# Mutating an antibody Fv against a DUF4440 protein

The target was a DUF4440 domain-containing protein from Lactobacillaceae: MATLIDFYRQHVTLMVSGDTEALSKLLAPDFYLVHMTGMQQSKAEWLAAIDSGEMQYHEAQEHRVEQLNDNEVLGQNLVDATIWGSRGSWRLQLHAFFSHTPQGWLIEHIEASTY

The starting antibody Fv was: VH: EVQLQQSGAELVKPGASVKLSCTASGFSITNDVMHWVKQRPEQGLEWIGRIVPFLDLTKYDPKFQGKATITADTSSNTAYLQLSSLTSEDTAVYYCARSTGLSYWGQGTTLTVSS VL: DIVLTQSQKFMSTSVGDRVSVTCKASQNVYEKLAWYQQKPGQSPKALIYSASLRHSGVPDRFTGSGSGTDFTLTISNVQSEDLAEYFCQQYSSFPYTFGGGTKLEIK

Structure prediction before any mutation:
């Protein structure tokens, strides 16, 4: 039986693979991502940015993952990425908020910060 | 370590079907993406498709649509490639591989289709 | 489909040399380009992913470079065990595709 940590890990895997068809299946229709800068991307904007190569996630090494409560997971990954043309490594903290629907769990939004 | 152990060589007649297996150890296929690749000397390497076992979601190269069926059984940590209506063109070595960058490959399964 | 062209099908070199294997994509694949080594009688082994990142356990004499459409695998200080065929592969868009391969001979 899949846990919320499993869903979190799957989203990281698919983000790195750039498989936006599969990644989209984990995300709520009104999903949004809050970047470390405070900038928000909608589901359509984030997936398009991955498809276009504006956001390329090359590798993610999980340092920590924890379920905070019934519907939130906090994960910390060392991420090698090219973001808007800048290649780098970031200690990326992702706070994922889930909702349960009749069809299963979906990620409602993610808040990115550092750790 | 990580291993992908593929099923043994197959000798089959034209028109038959065959199901090849790829069992993972050292990681869970539930949290990964599994791929199948065909290799023939004159035609090189051809990507057949991938499965995201967590979502039971497949994607095929159009050339293999209708020929290949990729499945996974997360309880046995095994991915499968079924090939139908076999012809001599299906004679090849078939590999399974994990992750988007195909970071690790199985040892290959030789399929010979002969009358 | 994205076509990957490895213009040199065969290359010959000597131990200690530096050799470069090229790969050209028919359209932009960003940095989503991998390199594989296949020694005779063996399955492919991953060398490079994301254009320039070495897979764990790959010697540092193997370096990948490039982005977009033009990519290079460079092998410095070539060793006799580097006798193999080298393939590039894009994973920017489905279907994933491979280059035709470059066979490296060691004199």
């Amino acid at each position: 039986m899949a846990t919320l940590i499993d869903f979190y890990r799957q989203h990281v895997t698919l983000m790195v693979s750039g498989d936006t068809e599969a990644l989209s299946k984990l995300l709520a229709p009104d999903f949004y991502l809050v970047h470390m800068t405070g900038m928000q991307q909608s589901k359509a904007e984030w997936l398009a940015a991955i498809d276009s190569g504006e956001m390329q996630y090359h590798e993610a090494q999980e340092h920590r993952v924890e379920q905070l409560n019934d519907n939130e997971v906090l994960g910390q990954n060392l991420v090698d990425a090219t973001i808007w043309g800048s290649r780098g490594s970031w200690r990326l903290q992702l706070h994922a908020f889930f909702s349960h629907t009749p069809q299963g769990w979906l990620i409602e939004h993610i808040e990115a910060s550092t750790y | 370590e990580v291993q992908l152990q593929q099923s043994g060589a197959e000798l089959v007649k034209p028109g038959a079907s065959v199901k090849l297996s790829c069992t993972a150890s050292g990681f869970s296929i539930t949290n990964d993406v599994m791929h199948w690749v065909k290799q023939r000397p004159e035609q090189g390497l051809e990507w057949i498709g991938r499965i995201v076992p967590f979502l039971d979601l497949t994607k095929y190269d159009p050339k293999f649509q209708g020929k290949a069926t990729i499945t996974a059984d997360t309880s046995s940590n095994t991915a499968y490639l079924q090939l139908s209506s076999l012809t001599s063109e299906d004679t090849a070595v078939y590999y399974c591989a994990r992750s988007t960058g195909l970071s690790y490959w199985g040892q290959g399964t030789t399929l010979t289709v002969s009358s | 489909d994205i076509v990957l062209t490895q213009s040199q099908k065969f290359m010959s070199t000597s131990v200690g040399d530096r050799v470069s294997v090229t790969c050209k994509a028919s359209q932009n694949v960003y940095e989503k380009l991998a390199w594989y080594q296949q020694k005779p009688g063996q399955s492919p082994k991953a060398l490079i992913y994301s254009a320039s990142l070495r897979h764990s356990g790959v010697p540092d004499r193997f370096t990948g470079s490039g982005s977009g459409t033009d990519f290079t695998l460079t092998i410095s200080n070539v060793q006799s065990e580097d006798l193999a065929e080298y393939f590039c592969q894009q994973y920017s868009s489905f279907p994933y595709t491979f280059g035709g391969g470059t066979k490296l001979e060691i004199k």

Residues are numbered sequentially along each chain. Heavy-chain F54, L55 and L57 lay against target helices around F7, A22 and L26, while heavy-chain R50 and K59 formed salt bridges with the target's acidic D19/E21 patch. Light-chain E31 met the target's strands at Q56, H58, T82 and R87.

All structures and outcomes were computed, with nothing measured in a lab. Each variant was built on the best design so far, called the reference.

## Heavy-chain R50Q/K59Y, light-chain Y30N/Y49R

With these mutations, the antibody was predicted to bind less strongly. Heavy-chain Q50 and Y59 gave up the salt bridges to target D19 and E21, although Y59 hydrogen-bonded to D19. Light-chain N30 only grazed target S52 and G53, where tyrosine had packed. Lost charge pairing and packing may both have contributed.

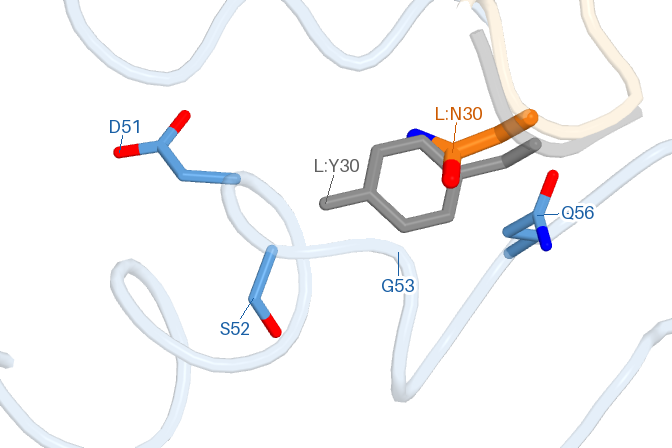
Light-chain Y30N is shown with the old side chain gray, the new one orange, and target D51, S52, G53 and Q56 blue. Dashes in these pictures mark polar contacts in a single prediction; a bond that most other predictions lack is treated as absent in the text.

## Heavy-chain N31S, light-chain S50K

This variant performed far worse than the reference in the prediction. Light-chain K50 exchanged serine's hydrogen bond to target H58 for bonds to the backbone of target V16 and Y57. The antibody shifted, perhaps to accommodate the longer lysine, and light-chain E31 lost its backbone hydrogen bond to target Q56.

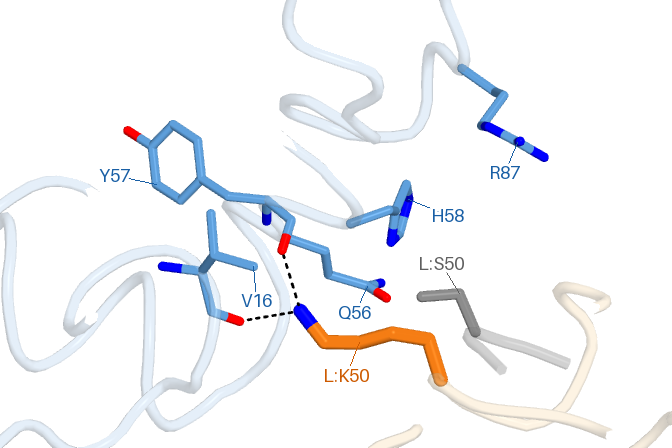
Light-chain S50K is shown with target V16, Y57 and H58.

## Light-chain E31R/F94N

Per the model, this pair probably impaired recognition severely. Light-chain R31 still rested on target Q56 but lost glutamate's hydrogen bonds and its salt bridge to target R87, which an arginine would tend to repel. Light-chain N94 lost phenylalanine's contact with target D19.

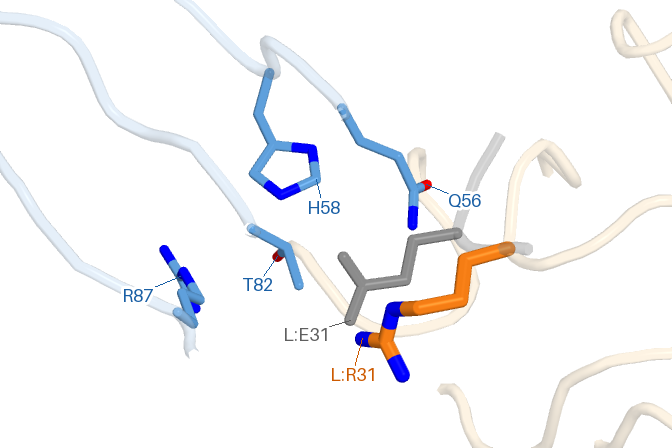
Light-chain E31R is shown with target Q56, H58, T82 and R87.

## Heavy-chain T30L/L57Y/T100E, light-chain E31S

In computed standing, this set underperformed the reference. Heavy-chain Y57 added a hydrogen bond to target E21, but heavy-chain R50 lost its salt bridge there. Light-chain S31, probably too short to replace glutamate, merely brushed target Q56.

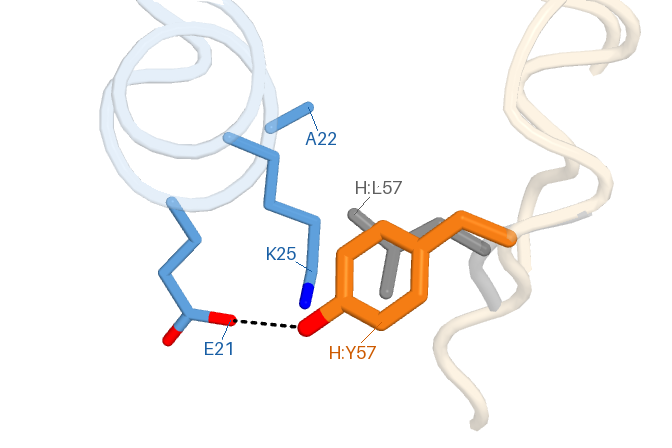
Heavy-chain L57Y is shown with target E21, A22 and K25.

## Heavy-chain V52K, light-chain Y30N/E31Y/F94H

From what the model said, these mutations likely diminished binding greatly. The variant could not be placed reliably, so its contacts offered no explanation. In the reference, heavy-chain V52 had touched target L14, a hydrophobic neighbor that might suit lysine poorly.

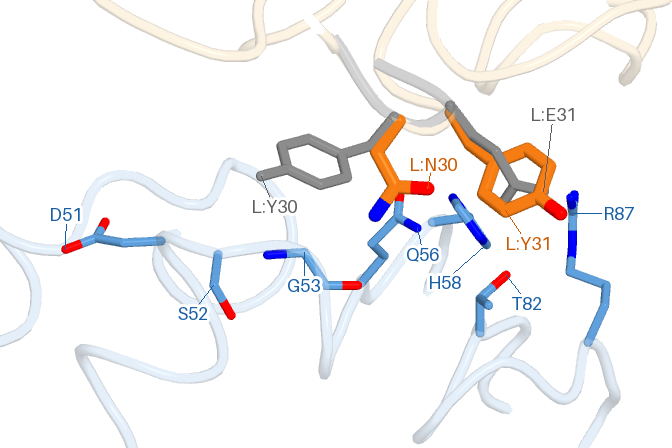
Light-chain Y30N/E31Y is laid onto the earlier design's pose, beside target S52, Q56, H58 and R87.

## Heavy-chain D32S, light-chain E31N

This variant's predicted binding was on par with the reference's. Light-chain N31 reduced glutamate's network to a hydrogen bond with target Q56. New contacts may have compensated: light-chain K32, S50 and L53 reached target D51, Q56 and H58, respectively. The starting design remained the reference.

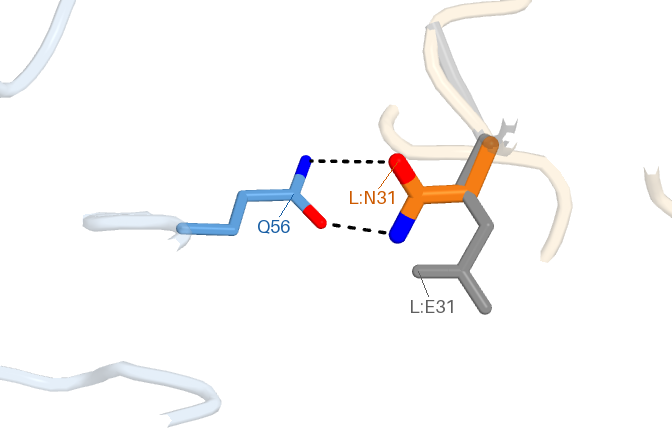
Light-chain E31N is shown with target Q56, the old binder laid onto the new pose.

## Heavy-chain T30L, light-chain K32R

Mutated this way, the antibody was expected to bind more strongly. Heavy-chain L30 packed against target D6, whereas threonine had only skimmed target Q10. Light-chain R32 turned a glancing contact with target Q56 into packing and hydrogen-bonded to the backbone of target I50, plausibly through arginine's longer reach. Although light-chain E31 lost its salt bridge to target R87, both mutations were carried forward.

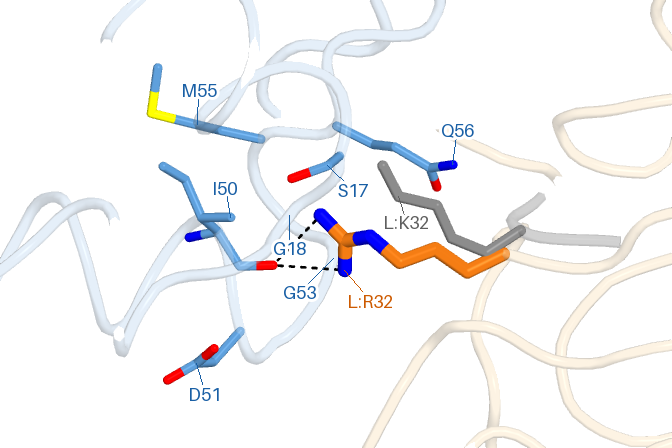
Light-chain K32R is shown with target I50, D51 and Q56.

## Heavy-chain L30E/L55W

Against the target, this pair was modelled as performing far worse than the new reference. Heavy-chain E30 lost leucine's contact with target D6, possibly through charge repulsion. Bulky heavy-chain W55 traded target A22 for F7, and neighboring heavy-chain F54 also lost touch with target D6.

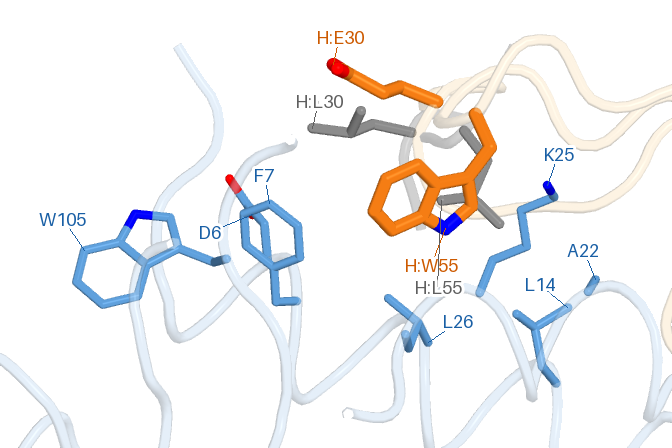
Heavy-chain L30E/L55W is shown with target D6, F7, A22, K25 and L26.

## Heavy-chain D32S/V33I/T100E, light-chain E31T

The model suggested that this set probably left recognition intact. Heavy-chain I33 settled against target T13 and L14, which valine had scarcely reached, while heavy-chain E100 lost threonine's packing on target V16 and S17. Light-chain T31 hydrogen-bonded only to target Q56. Gains and losses may have balanced, and the reference stayed.

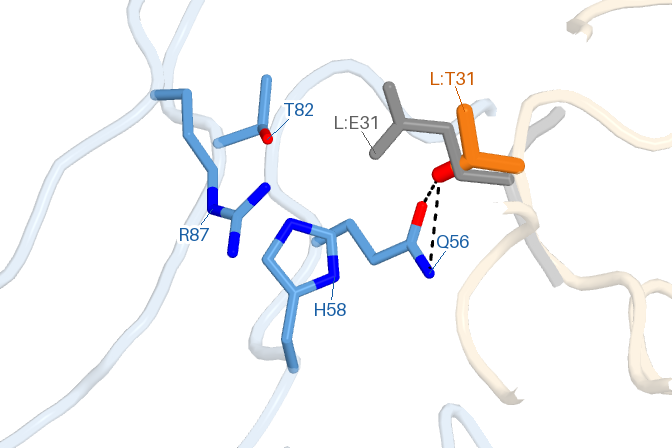
Light-chain E31T is shown with target Q56, H58, T82 and R87.

## Heavy-chain V33Y/R50L/T100V, light-chain R32K

This set fell far below the reference in computed standing. Heavy-chain Y33 gained a hydrogen bond to target S17, but uncharged heavy-chain L50 forfeited the salt bridges to target D19 and E21. Light-chain K32 bonded to the target backbone at V16 and S17 instead of I50. The new bonds apparently could not offset the losses.

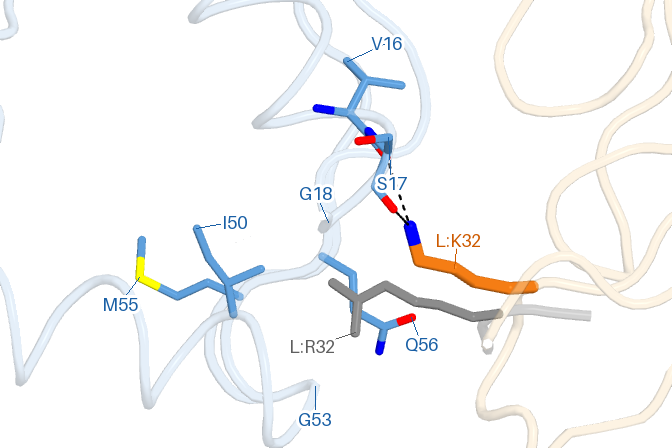
Light-chain R32K is shown with target V16, S17 and I50.

## Heavy-chain R50K/K59V/T100L, light-chain E31Y

According to the model, these mutations likely weakened binding sharply. No dependable pose emerged, leaving the cause uncertain. They altered both the heavy-chain partners of target D19 and E21 and the light-chain glutamate that had bonded to target Q56, H58 and T82.

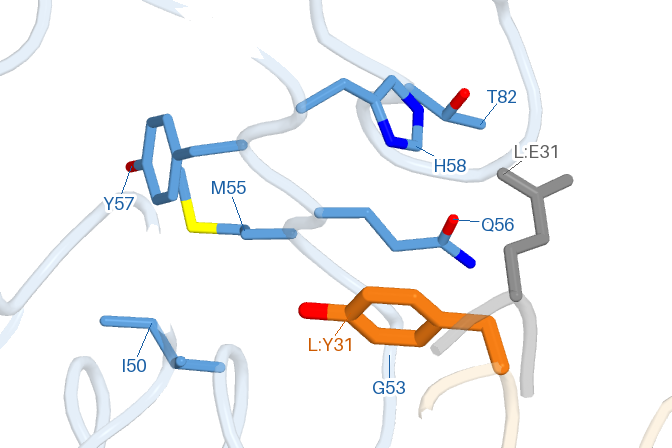
Light-chain E31Y is shown with target Q56, H58 and T82.

## Heavy-chain L57D, light-chain R32L

Here, predicted binding was weaker than the reference's. Heavy-chain D57 replaced packing on target A22 and K25 with a salt bridge to K25, while heavy-chain R50 lost its own to target E21. Light-chain L32, whose side chain cannot donate hydrogen bonds, let go of the backbone of target I50.

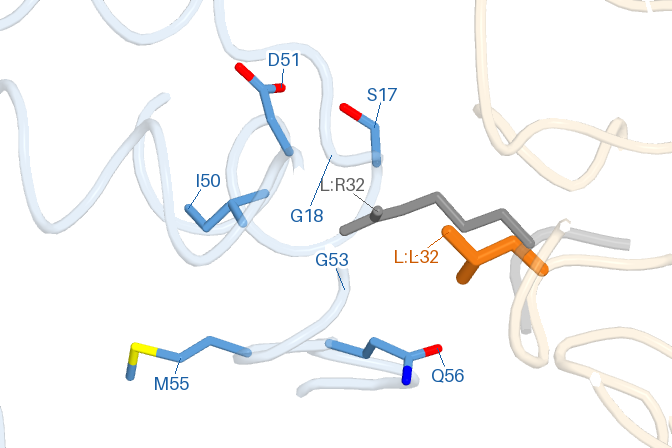
Light-chain R32L is shown with target I50, D51 and Q56.

## Heavy-chain N31E, light-chain Y30L/S52W/Y96N

With this set, the antibody was predicted to bind more strongly. Heavy-chain E31 turned packing on target R9 into a salt bridge, despite the like charge of target D6 nearby. Light-chain W52 laid its broad ring against target H58 and R87, where serine had hardly reached, and light-chain E31 regained its salt bridge to R87.

Light-chain L30 preserved the packing on target S52 and G53, while light-chain N96 lost only a faint contact with target S17. No mutation could be credited alone, and all four entered the reference.

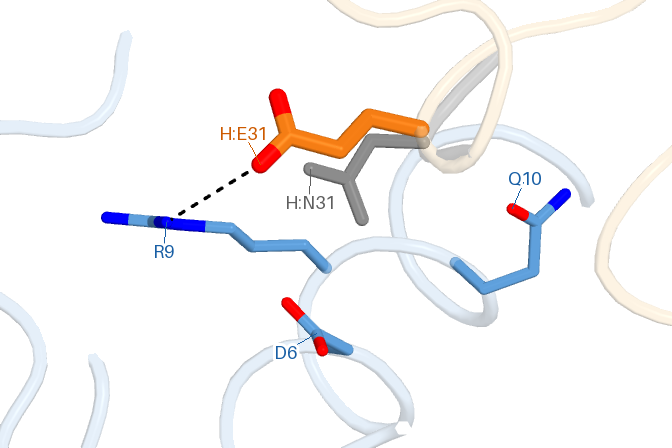
Heavy-chain N31E is shown with target D6, R9 and Q10.

## Heavy-chain F54G, light-chain L30M/R32Q/L53Y

This variant performed worse than the updated reference in the model. Heavy-chain G54 lacked the ring that had covered target A2, D6, F7, Q10 and L26, and light-chain Q32 lost the bond to target I50. Light-chain Y53 added contact with target D80, seemingly too little to compensate.

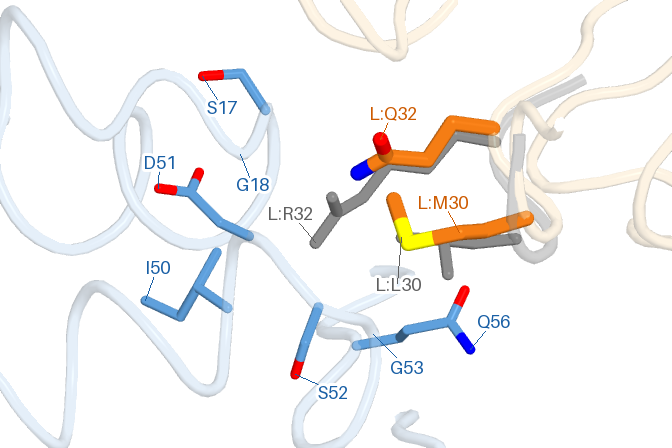
Light-chain L30M/R32Q is shown with target S17, G18, I50, S52 and G53.

## Heavy-chain L30F/D32E/L57H, light-chain E31N

Per the model, these mutations probably harmed recognition greatly. Heavy-chain F30 gained packing on target A2 and D6, and heavy-chain H57 a hydrogen bond to target E21. However, light-chain N31 lost glutamate's whole network, this time without bonding to target Q56. Tolerance of asparagine there seemed to depend on the surrounding sequence.

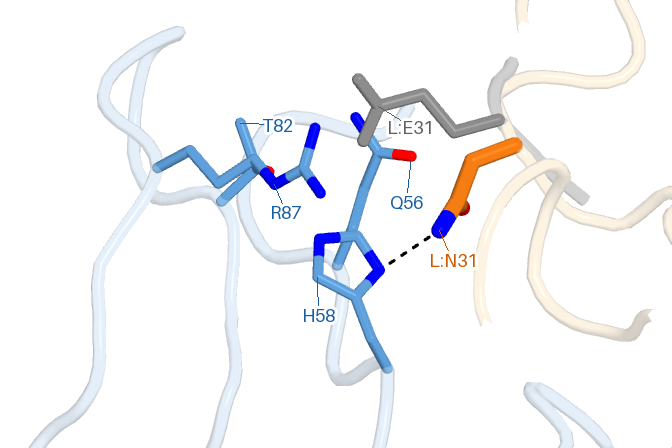
Light-chain E31N is shown with target Q56, H58, T82 and R87.

## Heavy-chain F54Y/L55R, light-chain L30F/R32T

In the prediction, this set underperformed the reference by a wide margin. Heavy-chain Y54 kept only target A2 and F7 among phenylalanine's partners. Heavy-chain R55 swapped packing on target A22, K25 and L26 for bonds to the backbone of target K25 and W105, and light-chain T32 lost the bond to target I50. Polar groups may have suited the heavy chain's largely hydrophobic footing poorly.

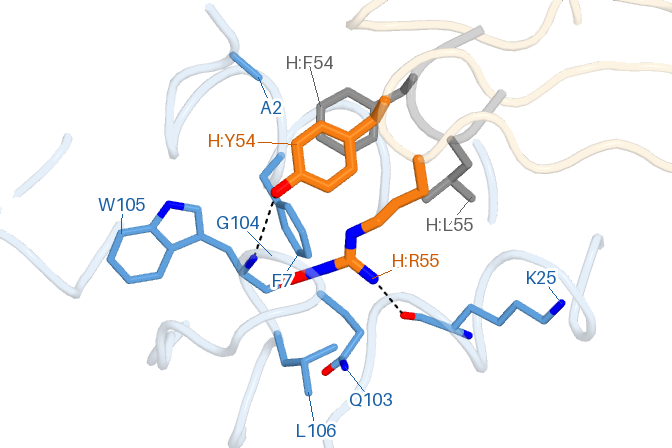
Heavy-chain F54Y/L55R is shown with target A2, F7, K25 and W105.

## The resulting design and what the target favored

The best design carried heavy-chain T30L/N31E and light-chain Y30L/K32R/S52W/Y96N. It was predicted to bind better than the start, with a confidently modelled interface.

Its sequence was: VH: EVQLQQSGAELVKPGASVKLSCTASGFSILEDVMHWVKQRPEQGLEWIGRIVPFLDLTKYDPKFQGKATITADTSSNTAYLQLSSLTSEDTAVYYCARSTGLSYWGQGTTLTVSS VL: DIVLTQSQKFMSTSVGDRVSVTCKASQNVLERLAWYQQKPGQSPKALIYSAWLRHSGVPDRFTGSGSGTDFTLTISNVQSEDLAEYFCQQYSSFPNTFGGGTKLEIK

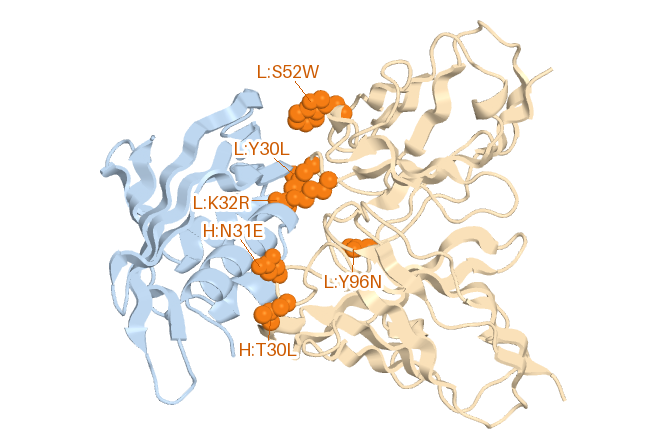
The final complex is shown with the target pale blue, the binder pale orange and the mutated side chains as orange spheres.

Because mutations always came in groups, preferences at single positions remained inferences. On the heavy chain, the predictions favored hydrophobic F54, L55 and L57 against the helices, positive R50 and K59 beside target D19 and E21, and acidic E31 facing target R9.

On the light chain, they favored E31 for its polar network across the strands, R32 for reaching the backbone of target I50, and aromatic W52 over target H58 and R87. Variants replacing light-chain E31 held level only when a small polar residue still hydrogen-bonded to target Q56.

The predictions argued against neutralizing heavy-chain R50, putting arginine or tyrosine at light-chain position 31, placing lysine at light-chain position 50, and trading established hydrophobic packing for isolated polar contacts.